The binder covers a surface of citrate lyase holo-[acyl-carrier protein] synthase from Lactobacillales that is built around a helix near the enzyme's N-terminus. This helix exposes hydrophobic side chains at its start and several charged ones further along. Beside it lie a loop containing proline and glycine and a group of basic residues from the C-terminal part of the chain.

The target sequence is: MSNYFQGKAVTLPEMLASREKRAALQHELLMKYPNASLLSATMNIPGPVKNTPALEKPFISLVETVRKELKDFFIIETNYFSRKTGLEFFLLAEISPELLKRKMVEIEEKHPQGRLVDLDVLWLDNNLLQSISRQDLGFPARRCLICSKDAKICGRARTHTIEEMQAKIASIIEQGKE

The starting design, a minibinder of 65 residues with three helices, is: MTEEEKEYAKELLKKSPGALKKLFKEYGLEELIDPETKEIKFSDDPEKRKKQKEIYDVADDELMI

Backbone model:
């Protein structure tokens, strides 16, 4: 369990800068192919350590599941970054944003470690970066990892500690190996 | 920041990795973000630094660091 979260800690300014860099890359990728859709995949990891070899293994497995699900579509470009601020995967494809998001929600719900990732879908509308949410397609909100309540309710109430969330994540990864 | 402003900022940060630039623009802090490197500097203006700290406190809660 400690292997998952032992590593280089990130600071808040580093995380904020990394998020700005990610937004710039998302926009750049879609500007090259403005009629395509972009998958922007990350892990939702609590605590200051966002990337370790033990966390990367399930992320790679999930990326392979994404590639298999999309095998019948034209994949324009993929990019994989193993940053200290987090793992990032980008996939640009000729597919509608709605269909891509439905497939990504299915992976988030069915894959053994799908609860650990955010599979965000982005597209351009008049050169402006747009996202499509679960709610836009009528899916329920994501559930809390620990109590199955709406994740927003638990996050707002600060119901669970970072350590509790980390322990749950490690448990999910260990169970998925079986 | 009011509780309504904090909630708006949290929602924006949750939805988009580019939310910091938008928040900084809304509070007159956009110049603190280097347009090429995305490095963030601290303001020398006490009023702007206070607002920057308020945004950082909200971001820290949302990003679970």
């Amino acid at each position: 369990m400690s292997n998952y979260f032992q590593g280089k800690a990130v600071t808040l300014p580093e995380m904020l800068a990394s998020r700005e860099k990610r937004a710039a890359l998302q926009h750049e990728l879609l500007m090259k192919y403005p009629n395509a859709s972009l998958l922007s995949a990350t892990m939702n990891i609590p605590g200051p350590v966002k990337n370790t070899p033990a966390l990367e293994k399930p992320f790679i497995s999930l990326v392979e599941t994404v590639r298999k699900e999309l095998k019948d579509f034209f994949i324009i470009e993929t990019n994989y970054f193993s940053r200290k601020t987090g793992l990032e995967f980008f996939l640009l494809a000729e597919i509608s944003p709605e269909l891509l998001k439905r497939k990504m929600v299915e992976i988030e719900e069915k894959h053994p470690q799908g609860r650990l990732v955010d599979l965000d879908v982005l597209w351009l509308d008049n050169n402006l970066l747009q996202s499509i949410s679960r709610q836009d397609l009528g899916f329920p909100a994501r559930r809390c990892l620990i109590c199955s309540k709406d994740a927003k309710i638990c996050g707002r109430a600060r119901t669970h500690t970072i350590e509790e969330m980390q322990a749950k994540i490690a448990s999910i990864i260990e169970q998925g190996k079986e | 920041m009011t509780e309504e402003e904090k909630e708006y900022a949290k929602e924006l940060l949750k939805k988009s990795p580019g939310a910091l630039k938008k928040l900084f623009k809304e509070y007159g802090l956009e110049e603190l973000i280097d347009p090429e490197t995305k490095e963030i500097k601290f303001s020398d203006d006490p009023e702007k630094r206070k607002k920057q700290k308020e945004i950082y406190d909200v971001a820290d809660d949302e990003l679970m660091i």

In the starting complex, binder Leu20, Ile40, Tyr56, Ala59 and Leu63 gather around target Leu16, while binder Met64 and Ile65 lie against the target loop running from Pro46 to Pro48. All structures and binding outcomes here come from computation, not experiment. Each round mutates the best design so far, called the baseline, and is judged against it.

## Round 1: Gly18 and Tyr56

The binder receives glutamate in place of Gly18 and phenylalanine in place of Tyr56, and predicted binding is reduced. In the baseline, Gly18 sits in a loop and grazes target Glu20 and Ala23, while Tyr56, on the third helix, rests against target Leu12 and Leu16. The variant cannot be placed reliably on the target. The new glutamate may repel target Glu20, or the tyrosine hydroxyl may be missed, but the two effects cannot be separated. Neither mutation is kept.

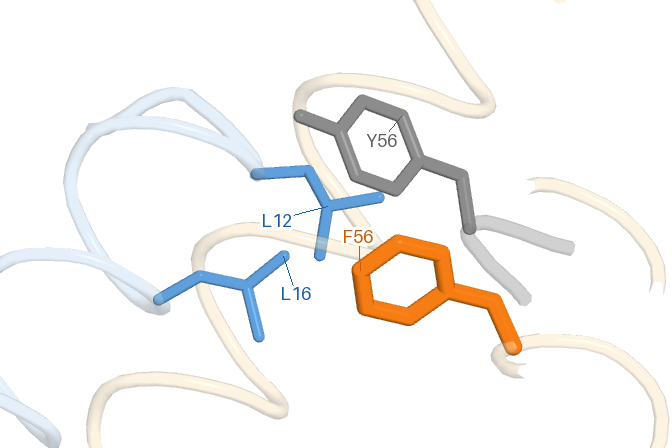
Phenylalanine in place of binder Tyr56, overlaid on the baseline pose near target Leu12 and Leu16, with the old side chain gray, the new one orange and target residues blue. Each close-up shows one of several predicted models, with close polar atoms joined by dashes; the text follows the consensus of the predictions, so the two can differ.

## Round 2: Leu20

With isoleucine in place of Leu20, on the binder's second helix, predicted binding is essentially unchanged. Both residues lie against target Leu16 and Glu20 and make a backbone hydrogen bond to the latter. The site appears to accept either branching pattern in a hydrophobic side chain of this size. The baseline retains leucine.

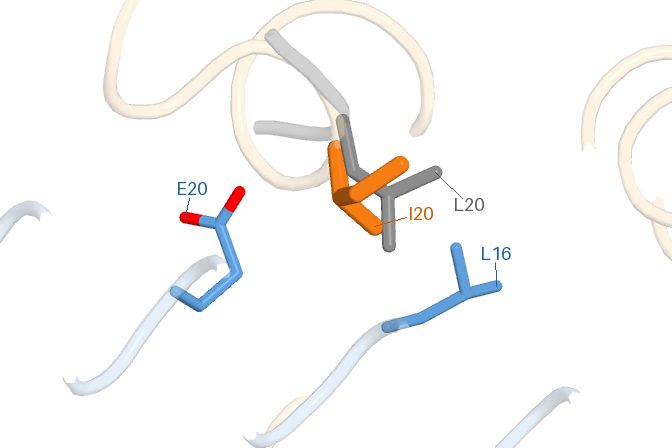
Isoleucine in place of binder Leu20, beside target Leu16 and Glu20.

## Round 3: Lys10

Arginine in place of Lys10, on the binder's first helix, improves the modelled interface. The positive charge is conserved and neither side chain makes a persistent contact with the target, so the contacts do not explain the gain. Arg10 enters the baseline.

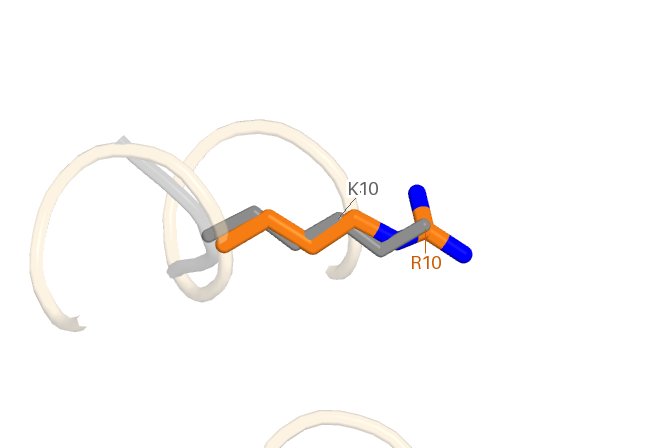
Arginine in place of binder Lys10, with no target residue near enough to be drawn.

## Round 4: Leu63

When the binder carries phenylalanine in place of Leu63, the modelled interface deteriorates sharply. The leucine, at the end of the third helix, nestles against target Leu16 and Arg19 and forms a backbone hydrogen bond to target Lys50. No dependable binding mode emerges for the variant. Since phenylalanine is also hydrophobic, the likely difficulty is the size and shape of its rigid ring. Leucine stays.

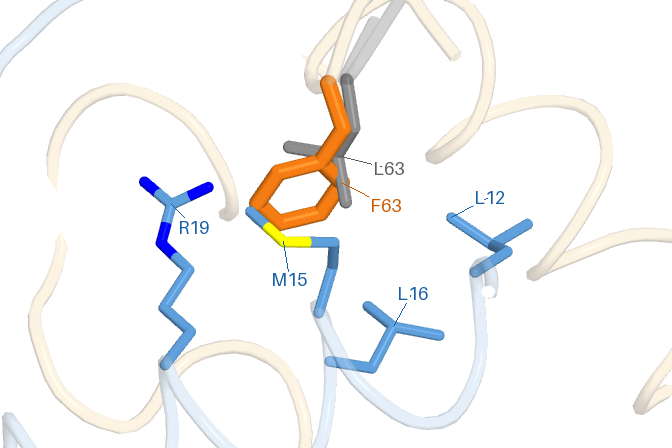
Phenylalanine in place of binder Leu63, with target Leu12, Met15, Leu16 and Arg19.

## Round 5: Lys21

The binder's second helix takes alanine in place of Lys21, and predicted binding is improved. This position reaches target Glu20 through a backbone hydrogen bond, which survives the loss of the long side chain. Elsewhere, binder Lys38 loses touch with target Ala17, and binder Leu63 with target Leu16.

No new contact accounts for the gain. Alanine favors helical structure and may steady this part of the binder, although that is an inference. Ala21 joins Arg10 in the baseline.

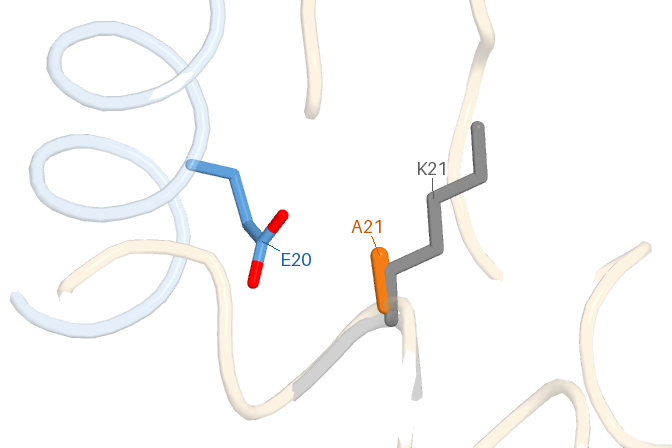
Alanine in place of binder Lys21, next to target Glu20.

## Round 6: Leu63

Tryptophan in place of binder Leu63 greatly reduces predicted binding. The baseline leucine still leans on target Arg19 and keeps its backbone hydrogen bond to target Lys50, whereas the variant has no well-defined position on the target. Together with the phenylalanine result, this suggests too little room for an aromatic ring where the backbone comes so close to the target. The mutation is dropped.

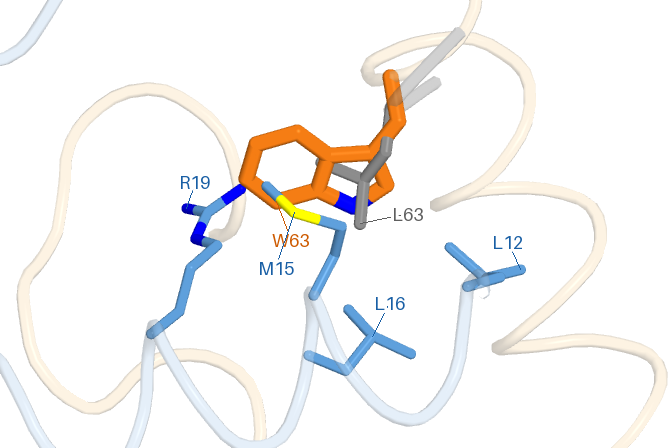
Tryptophan in place of binder Leu63, among target Leu12, Met15, Leu16 and Arg19.

## Round 7: Ala19

With threonine in place of Ala19, early in the binder's second helix, the modelled interface deteriorates. Either residue only brushes target Glu20, so the contacts offer no explanation. Threonine branches at its β-carbon and suits a helix less well than alanine, which could unsettle the segment carrying binder Leu20 and Ala21. Alanine is retained.

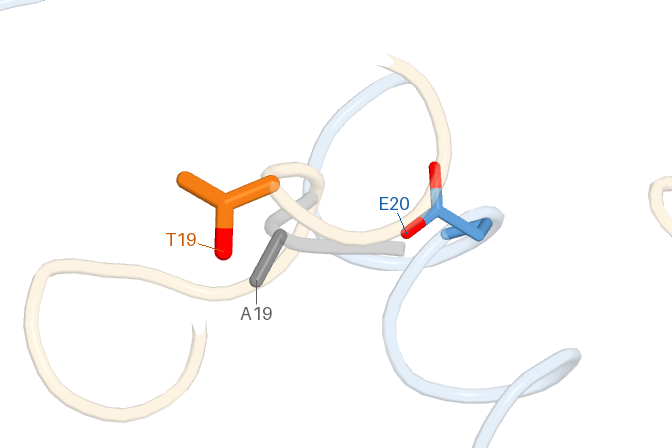
Threonine in place of binder Ala19, near target Glu20.

## Round 8: Leu13 and Ala19

This round combines glutamate in place of Leu13 with histidine in place of Ala19, and predicted binding is strongly reduced. In the baseline, binder Leu13 makes a backbone hydrogen bond from the first helix to target Arg19, and binder Ala19 has only glancing contact with target Glu20. The variant's placement is too uncertain for contacts to be assigned. A charge at position 13 may disrupt hydrophobic packing, and histidine may fit poorly where threonine is already unfavorable, but neither can be singled out. Both are discarded.

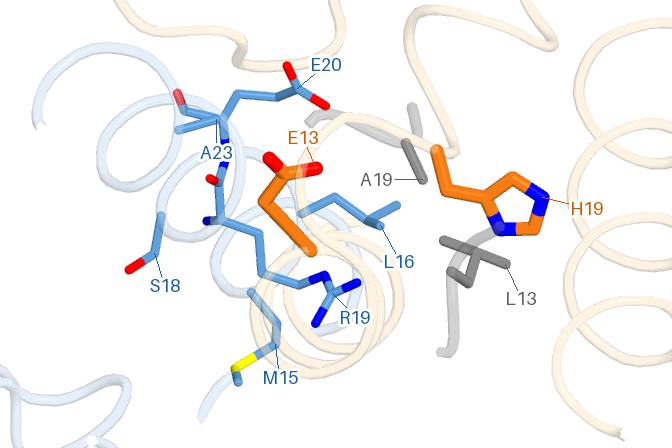
Glutamate in place of binder Leu13 and histidine in place of binder Ala19, overlaid on the baseline pose with target Met15, Leu16, Ser18, Arg19, Glu20 and Ala23.

## Round 9: Ser16

Methionine in place of binder Ser16 makes the modelled interface deteriorate severely. The serine lies in the loop between the first two helices and has a backbone hydrogen bond to target Arg19. With methionine, the binder finds no convincing arrangement on the target. Small polar residues often stabilize turns, so a long hydrophobic replacement may distort the loop that presents this bond. The baseline keeps serine.

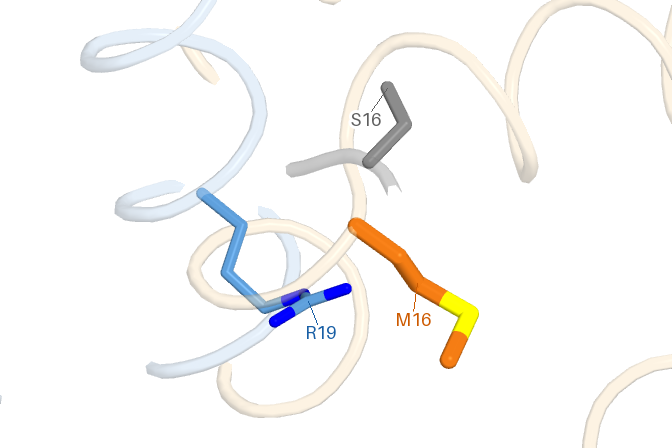
Methionine in place of binder Ser16, superimposed on the baseline pose beside target Arg19.

## Round 10: Leu63

Phenylalanine in place of binder Leu63 is tried again, now on the baseline containing Ala21, and predicted binding is again much reduced. Leucine's contact with target Arg19 and backbone hydrogen bond to target Lys50 give way to a complex of uncertain geometry. The ring thus seems unsuitable whether binder position 21 holds lysine or alanine, and it is not adopted.

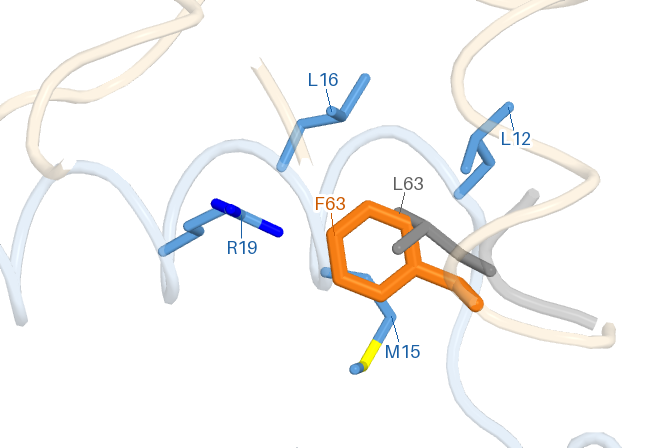
Phenylalanine in place of binder Leu63, shown against target Leu12, Met15, Leu16 and Arg19.

## Round 11: Leu63

With glutamate in place of binder Leu63, the modelled interface deteriorates greatly. Here the new contacts can be examined. The glutamate preserves the backbone hydrogen bond to target Lys50, forms a salt bridge with target Arg19 and lies against target Leu12 and Met15. Binder Asp60 also gains a salt bridge, with target Arg158.

At the same time, binder Ser16 loses its backbone hydrogen bond to target Arg19, and binder Pro17 exchanges target Arg19 and Arg22 for target Leu129. The cost of holding a carboxylate against hydrophobic residues, along with the altered loop contacts, plausibly outweighs the new ion pairs. Leucine remains, apparently suiting this site in both shape and polarity.

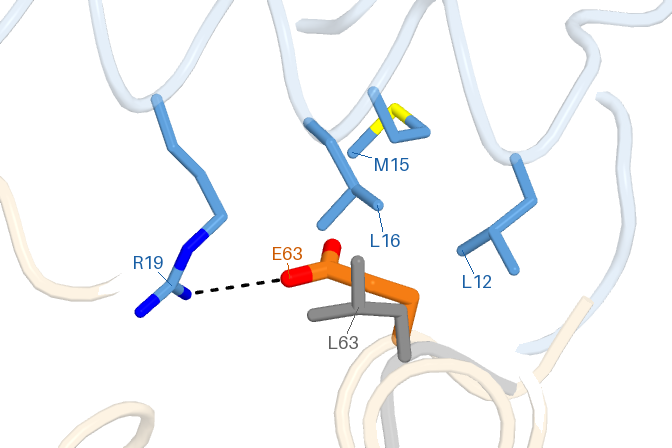
Glutamate in place of binder Leu63, with target Leu12, Met15, Leu16 and Arg19.

## Round 12: Lys14 and Leu20

The binder takes arginine in place of Lys14 together with isoleucine in place of Leu20, and the modelled interface improves. On the first helix, Lys14 scarcely reaches target Lys152, whereas arginine rests against it, despite bringing a positive charge close to both that residue and target Arg156. Ile20 reproduces leucine's contacts with target Leu16 and Glu20, including the backbone hydrogen bond. Binder Lys38 regains target Ala17, while binder Ala59 parts from target Leu16.

Isoleucine alone is neutral in round 2, which points toward the arginine and its closer packing. That comparison uses an earlier baseline, however, and Arg14 is not tested alone, so a joint effect remains possible. Both mutations are carried forward.

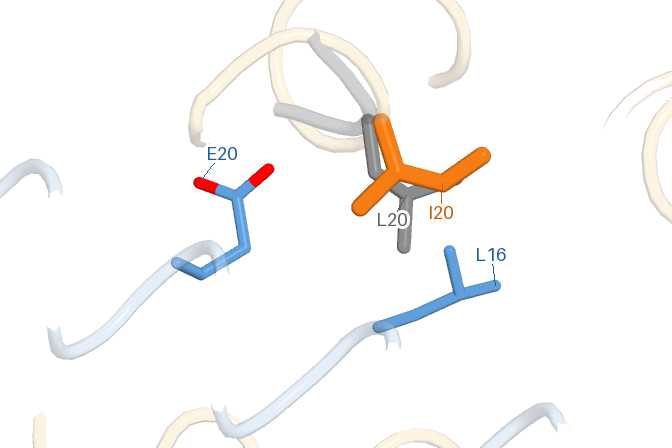
Isoleucine in place of binder Leu20, alongside target Leu16 and Glu20.

## Round 13: Leu13

Lysine in place of binder Leu13 reduces predicted binding by a wide margin. The leucine engages target Arg19 through a backbone hydrogen bond, which lysine could in principle also make, yet the variant cannot be positioned with any certainty. The hydrophobic side chain may help hold the backbone where that bond can form. This reading also fits the glutamate of round 8, though a second mutation is present there. Leu13 is kept.

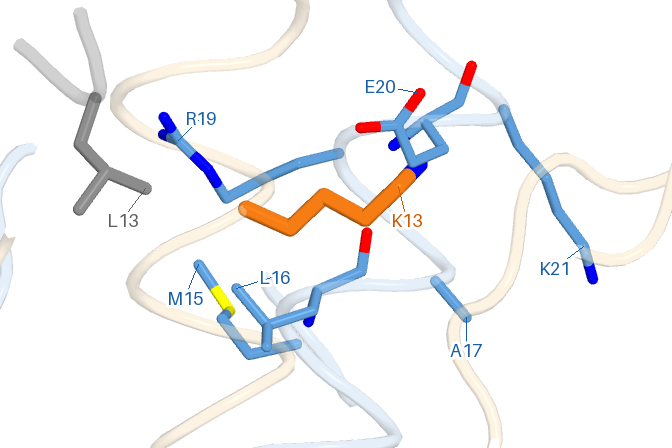
Lysine in place of binder Leu13, overlaid on the baseline pose with target Met15, Leu16, Ala17, Arg19, Glu20 and Lys21.

## Round 14: Lys38

Given asparagine in place of binder Lys38, the modelled interface deteriorates steeply. From the loop between the second and third helices, the lysine stretches across target Ala17, Glu20 and Lys21. The variant yields no trustworthy structure of the complex. Asparagine is probably too short to cover the same surface, and it lacks the positive charge that could complement target Glu20. Lysine stays in the baseline.

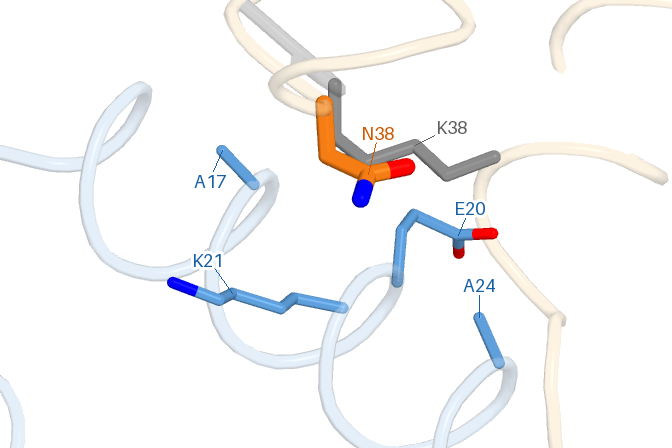
Asparagine in place of binder Lys38, near target Ala17, Glu20, Lys21 and Ala24.

## Round 15: Glu11

Isoleucine in place of Glu11, on the binder's first helix, leaves predicted binding about the same. The glutamate forms a salt bridge with target Lys152, while isoleucine has no lasting contact with the target. The ion pair therefore seems to contribute little, as is common where water competes for charged groups. The baseline retains glutamate.

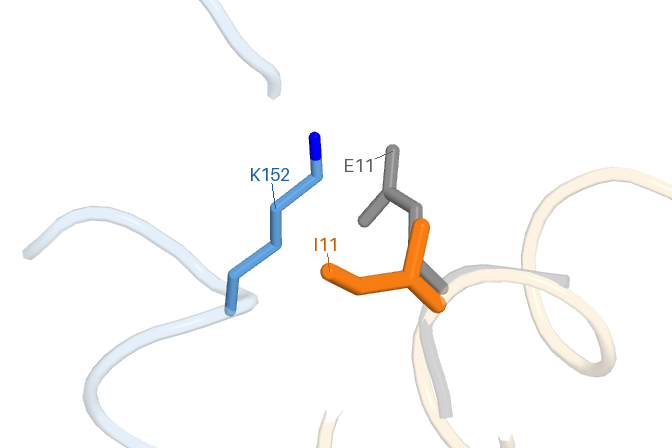
Isoleucine in place of binder Glu11, beside target Lys152.

## The resulting design and the target's preferences

The best design is the baseline set in round 12, with arginine in place of both Lys10 and Lys14, isoleucine in place of Leu20 and alanine in place of Lys21. Its predicted binding is greatly improved over the starting design, and its interface is modelled with confidence.

Its sequence is: MTEEEKEYARELLRKSPGAIAKLFKEYGLEELIDPETKEIKFSDDPEKRKKQKEIYDVADDELMI

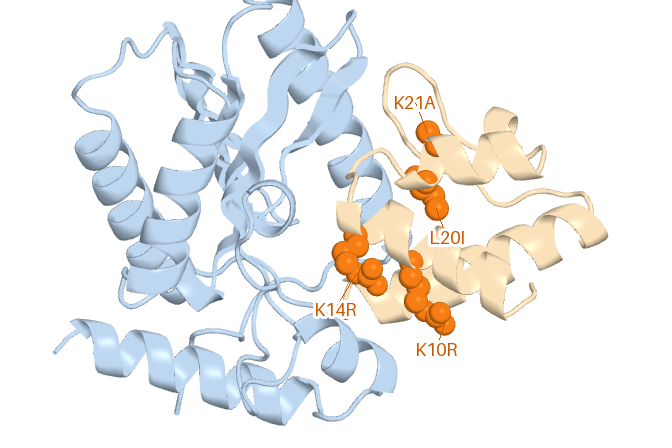
The whole final complex, with the target pale blue, the binder pale orange and the side chains that differ from the start shown as orange spheres.

The predictions favor hydrophobic cover for target Leu12, Met15 and Leu16, supplied by binder Ile20, Ile40, Tyr56, Ala59 and Ile65. Binder Met64 extends it to target Pro46 and Met165 and pairs its backbone with that of target Gly47. Of these binder positions, only 20 is varied alone, and it accepts leucine or isoleucine. At position 63, leucine is strongly preferred over phenylalanine, tryptophan or glutamate.

Around target Arg19 and Glu20, the predictions favor residues that appear to support the backbone hydrogen bonds: a hydrophobic leucine at binder position 13, a small serine at 16, and alanines at 19 and 21. A long, positively charged lysine suits position 38. At the periphery, arginine is favored at position 10 and, in company with Ile20, at 14. Binder Glu7 and Asp61 form salt bridges with target Arg156 and Arg158 whose value is untested, while that of binder Glu11 appears dispensable.

The changes to avoid, according to these predictions, are an aromatic ring or negative charge at binder position 63, a charge at 13, a long side chain at 16, β-branching at 19, a short neutral side chain at 38, and glutamate at 18 combined with phenylalanine at 56.